Student: The site's most distinctive residue is a tyrosine on an exposed strand of the target, a NIPSNAP family protein from Nocardioides sp. HM61.

The target sequence is: MITCVIDYTIDPAKTADFERFAAEWIRLVNEHGGQHHGYFLPAEGASDRALALFTFPSLARYEEFRALFGEHPEFIAADRIRDESGCVVRYERTFMRPVFAGDSPTA

The starting 80-residue minibinder is: SPPSLMALTEEAAERLVAMLRRRYGAGNPEVQRFERAFRQNGREGVIAQLFQLAGTARTAQQERDAYREARELVAEALAQ

Co-folded model of the target and the binder:
């Protein structure tokens, strides 16, 4: 199991566009071999930071998902939301090993 | 077209890190991240670091370009 953590800097004036972007990516991850844990937008504190977390069985399965970017019409459409609105100012992607509630300790 | 990142072998991962060091220098922070990734997790660490190259991409095209660059690095390392 490998979890992708995306740390976004967003434009606070464009949160509606970011929410549309997030909704599409939640669906795409869940339909293409992943498990999305949600997008998390500002409530209190900084107005321009958001997080997304999703998990794949392996980096190999993540790469199969990644291969659809720029090729599959629905992925192109989801990326267009970001590119045309400018709702995402920047982002960083980090891969982490998950520990979920009820999981056994890793040997 | 360039190969999958998963095509990287353990030997090619070491060559990839050495190639980056020659190209950008030992003091380059990205080179140091690749060296640490290889030292800590071998091939798997380098593959994960290759996926992280996009960093501060603003557009979908910049993200795709970074992924293609990562695959080109794999191709170069495999060819050596």
């Amino acid at each position: 199991m490998i979890t992708c953590v995306i740390d976004y800097t967003i434009d606070p004036a464009k949160t509606a566009d970011f929410e549309r972007f997030a909704a599409e990516w939640i669906r795409l991850v869940n339909e293409h071999g992943g498990q999305h844990h949600g997008y998390f937008l500002p409530a209190e504190g900084a107005s321009d930071r958001a997080l997304a977390l999703f998990t794949f069985p392996s980096l190999a399965r993540y790469e199969e998902f990644r291969a659809l970017f720029g090729e599959h019409p629905e992925f192109i459409a989801a990326d267009r939301i970001r590119d045309e609105s400018g709702c995402v100012v920047r982002y960083e992607r980090t891969f982490m090993r998950p520990v979920f509630a009820g999981d056994s300790p890793t040997a | 077209s360039p190969p999958s990142l998963m095509a990287l072998t353990e030997e090619a991962a070491e060559r990839l890190v050495a190639m980056l060091r020659r190209r950008y220098g030992a003091g380059n922070p990205e080179v140091q991240r690749f060296e640490r990734a290889f030292r800590q997790n071998g091939r798997e660490g380098v593959i994960a670091q290759l996926f992280q190259l996009a960093g501060t991409a603003r557009t979908a095209q910049q993200e795709r370009d970074a992924y293609r660059e990562a695959r080109e690095l794999v191709a170069e390392a495999l060819a050596q």

Tutor: All structures and outcomes here are computed, so real binding may differ.

Student: Is the binder mutation F51L predicted to be neutral for binding?

Tutor: No, beneficial, and it becomes the current lead. In helix 3, phenylalanine lies against target L59, Y62, E63 and F95. Leucine keeps Y62, F95 and the backbone hydrogen bond to R93, so a smaller hydrophobic group may fit more comfortably.

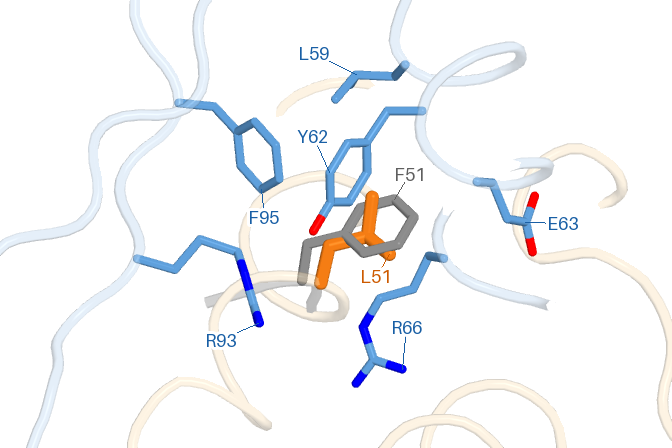
F51L near target Y62 and F95, with the old side chain gray, the new one orange and target residues blue. In every panel, a dashed line is a polar contact in that particular model; the text goes by what most predictions agree on, which may be fewer bonds.

Student: Is A48S an expected upgrade?

Tutor: No, a large downgrade, with no reliable binding pose. This helix 3 alanine only grazes target L59 and F95, but a hydroxyl may be unwelcome beside those nonpolar groups.

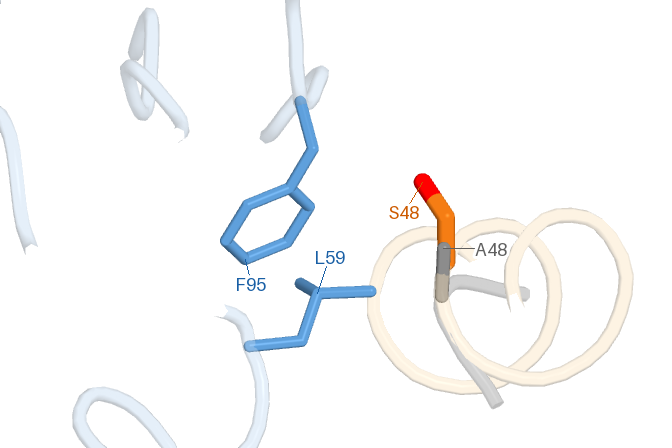
A48S beside target L59 and F95.

Student: Is Q52W modelled as a weaker or stronger partner?

Tutor: Much weaker, it appears. The loop glutamine rests on target R93, T94 and F95. With tryptophan the model cannot place the binder confidently, perhaps for lack of room.

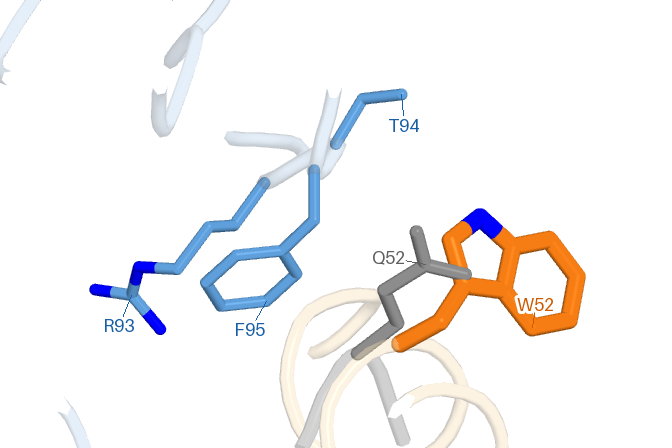
Q52W beside target R93, T94 and F95.

Student: Choose a predicted label for A60P: beneficial, detrimental or neutral.

Tutor: Strongly detrimental, leaving the pose uncertain. This helix 4 alanine touches target D79 and hydrogen-bonds to D83 through its backbone. Proline has no amide hydrogen to donate, which may be the trouble.

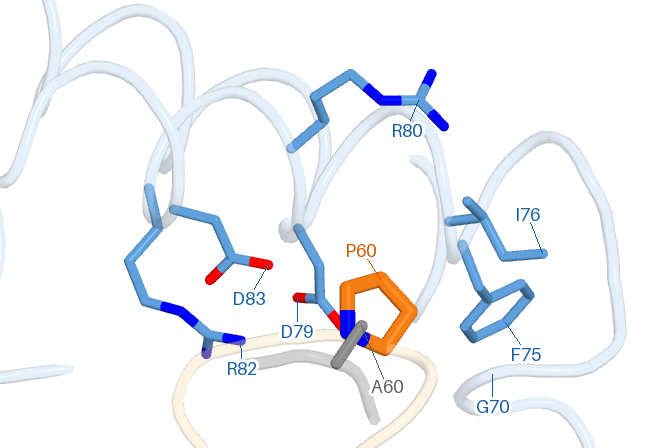
A60P laid onto the earlier design's pose, near target D79 and D83.

Student: Is M6I computed to be neutral?

Tutor: No, severely detrimental, and no trustworthy pose emerges. The loop methionine lies across target L59, A60 and E63. Isoleucine is also hydrophobic, but probably too short and branched to follow that surface.

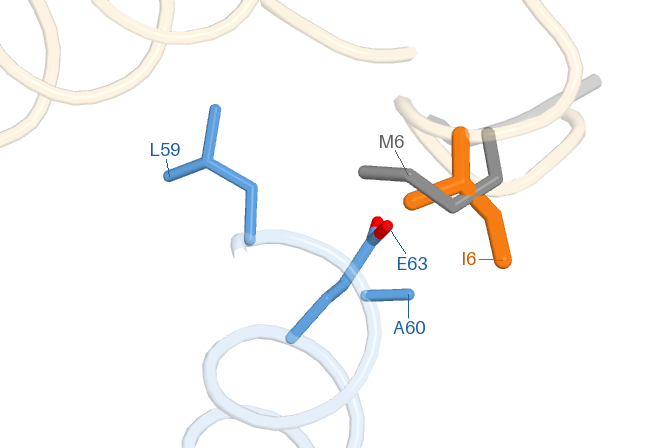
M6I near target L59, A60 and E63.

Student: Do the predictions make L51S an upgrade?

Tutor: No, a steep downgrade, without a dependable pose. Serine presumably cannot cover target Y62 and F95 as leucine does. Shrinking this position seems useful only while enough hydrophobic bulk remains.

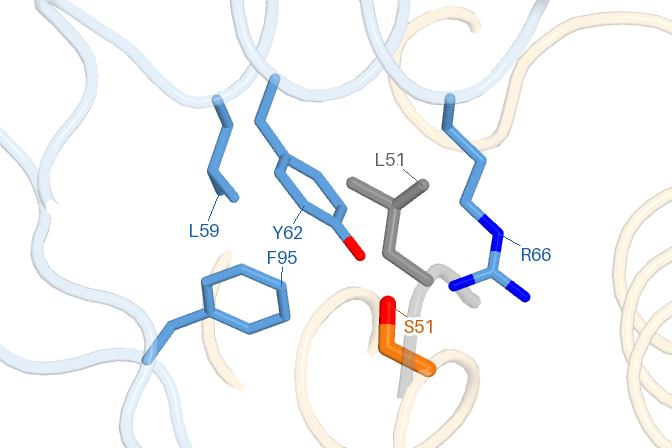
L51S near target Y62 and F95.

Student: Is A57P a weaker or stronger partner in the model?

Tutor: Stronger, it appears, and it joins F51L in the current lead. The loop alanine just brushes target Y91, whereas proline sits against R82 and V88. That packing and a stiffer loop may outweigh the polar contacts lost by binder E63 and R64.

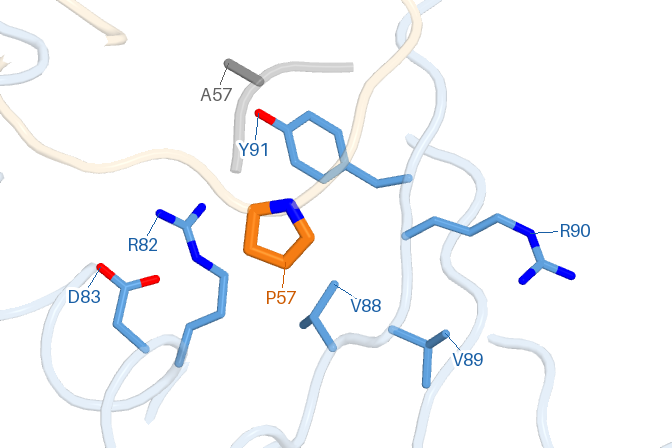
A57P near target R82, V88 and Y91, with the old binder laid onto the new pose.

Student: Which predicted label suits Q52S?

Tutor: Beneficial, so it is carried forward. Serine makes only light contact with target R93, T94 and F95, where glutamine packs closely, and binder L51 loses its backbone bond to R93. Lost contacts don't explain a gain, but the tryptophan result also suggests that space is tight.

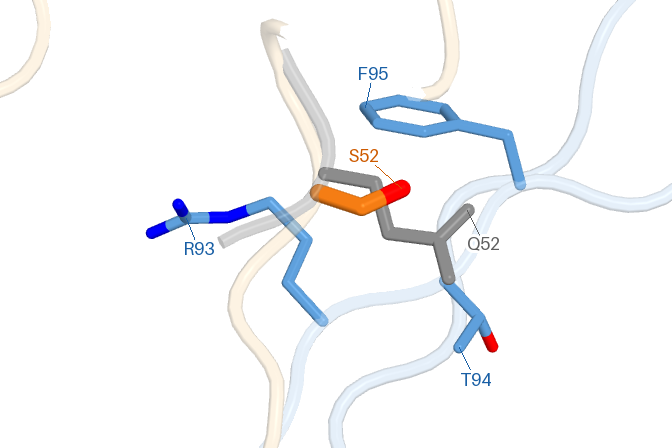
Q52S alongside target R93, T94 and F95.

Student: Is A60S expected to be neutral?

Tutor: No, detrimental. Serine keeps alanine's contacts with target D79 and D83 and adds a hydrogen bond to D83. However, binder L53 loses its packing on target Y91 and its backbone pairing with R93, plausibly a greater cost.

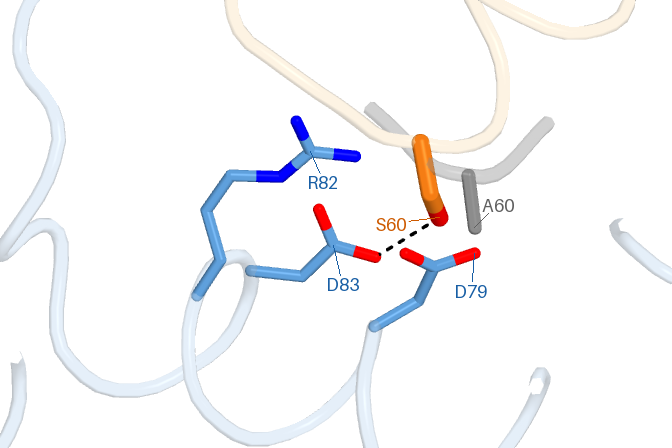
A60S near target D79, R82 and D83.

Student: Is binder E63H a predicted upgrade?

Tutor: No, more of a sidegrade, so glutamate stays. In helix 4, histidine gives up the salt bridge to target R66, still touches F69 and gains a hydrogen bond to D79. The exchanges may roughly cancel.

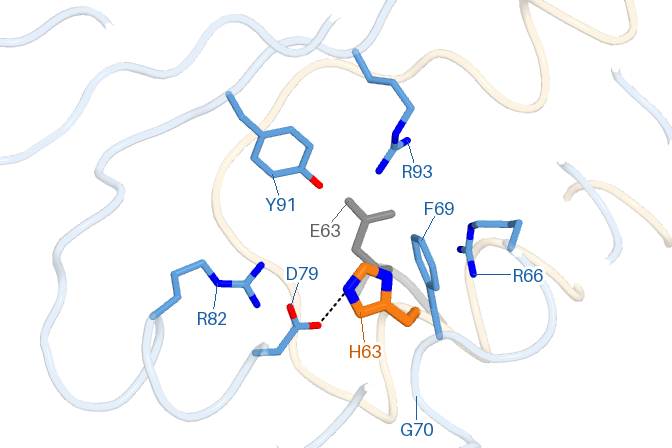
Binder E63H among target R66, F69 and D79.

Student: Is L53Y computed to bind more weakly or more strongly?

Tutor: More strongly, it appears, and it enters the current lead. Both residues on this binder strand pack against target Y91 and pair backbones with R93. An aromatic ring may suit Y91 better, and binder L51 also regains its backbone bond to R93.

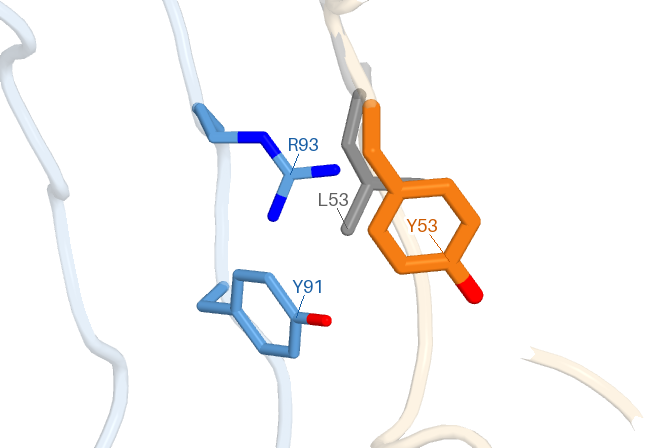
L53Y beside target Y91 and R93.

Student: What label does the model give G55F?

Tutor: Heavily detrimental. The strand's backbone bond from this position to target Y91 survives, but binder Y53 comes off Y91 and binder I47 off target L59. A large ring replacing glycine seems to shift the surrounding fit.

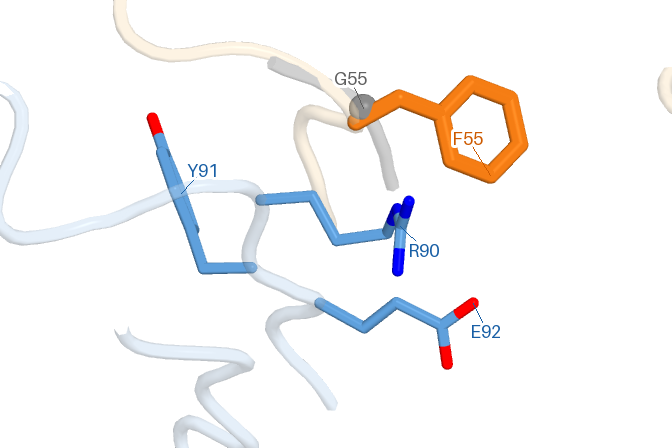
G55F near target R90, Y91 and E92.

Student: Is L5P neutral in the predictions?

Tutor: No, detrimental. The loop leucine touches target E63 and hydrogen-bonds to it through the backbone. Proline keeps the touch but cannot donate that bond, a likely cause. Binder L51 also loses contact with target R66.

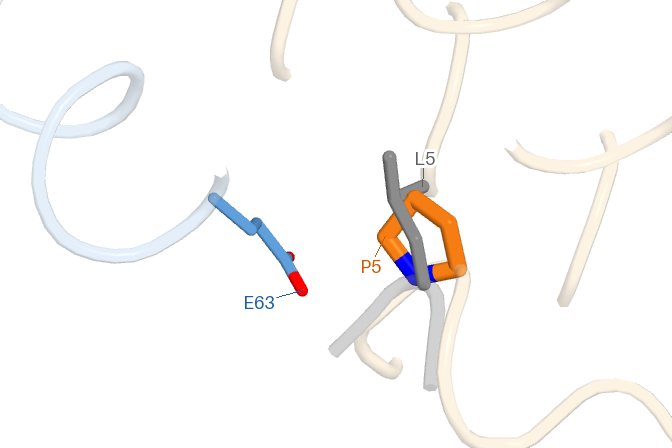
L5P beside target E63.

Student: Is I47M an expected upgrade?

Tutor: No, a sidegrade, and it isn't kept. Either side chain reaches target L59 from helix 3, so hydrophobic character may matter more here than shape.

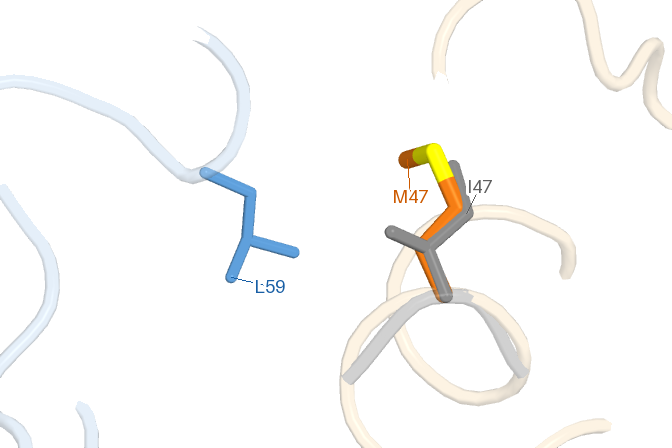
I47M beside target L59.

Student: Is E44P modelled as a weaker or stronger partner?

Tutor: Apparently neither, so the current lead stands. Glutamate and proline both just skim target L59, suggesting that this helix 3 position contributes little.

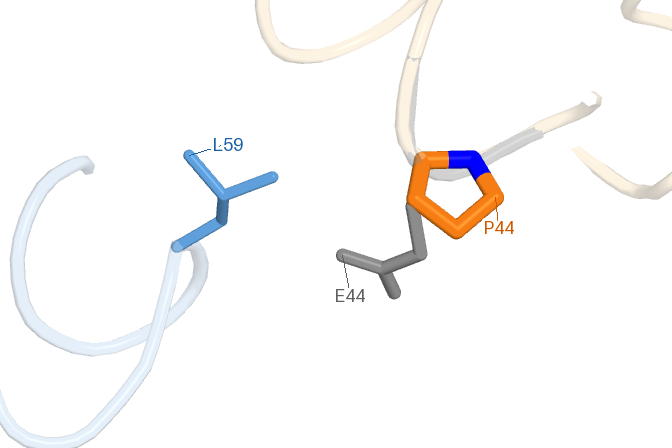
E44P near target L59.

Student: And the predicted label for A54S?

Tutor: Neutral, so alanine remains. This strand position trades packing on target E92 for a hydrogen bond to R90, while binder Y53 gains contact with R93. It looks like an even exchange.

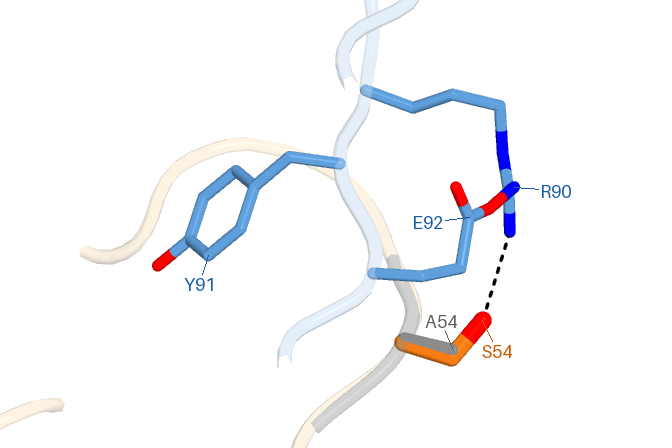
A54S near target R90 and E92.

Student: Is R64Y computed to be neutral?

Tutor: No, sharply detrimental. From helix 4, arginine hydrogen-bonds to the backbone of target G70 and lies against G70 and E71. Tyrosine retains only the G70 packing. A flexible, positive hydrogen-bond donor probably suits this acidic loop better.

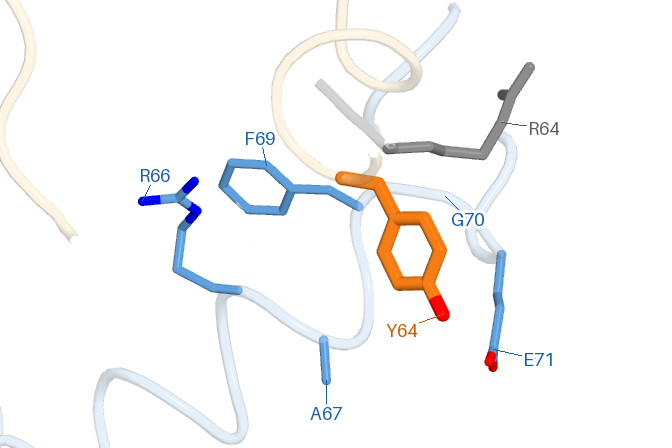
R64Y near target G70 and E71.

Student: Which design comes out best overall?

Tutor: The F51L/Q52S/L53Y/A57P variant, which is predicted to be far better than the start and has a confidently modelled interface.

Its sequence is: SPPSLMALTEEAAERLVAMLRRRYGAGNPEVQRFERAFRQNGREGVIAQLLSYAGTPRTAQQERDAYREARELVAEALAQ

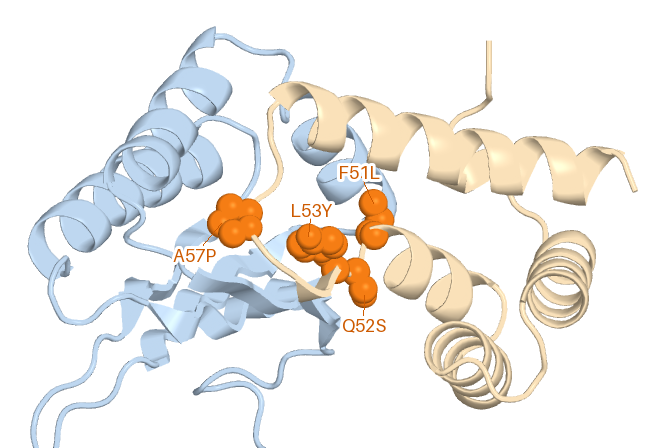
The final complex, with the target pale blue, the binder pale orange and side chains that differ from the start as orange spheres.

Student: So what does this target want from a binder?

Tutor: The predictions favor a binder strand paired with the backbone of target Y91 and R93, carrying tyrosine at 53 and glycine at 55, with a small serine before it at 52 and proline after it at 57. Around target L59, Y62 and F95, they favor fitted nonpolar side chains on the binder: methionine at 6, isoleucine or methionine at 47, alanine at 48 and leucine at 51.

They also favor a free backbone amide at binder position 5 for target E63, alanine at binder 60, and arginine at binder 64 for the target's G70 and E71 loop. Binder positions 44, 54 and 63 tolerate the replacements tried. The predictions argue against bulky rings at binder 52, 55 and 64, proline at 5 and 60, isoleucine at 6, and serine at 48, 51 and 60.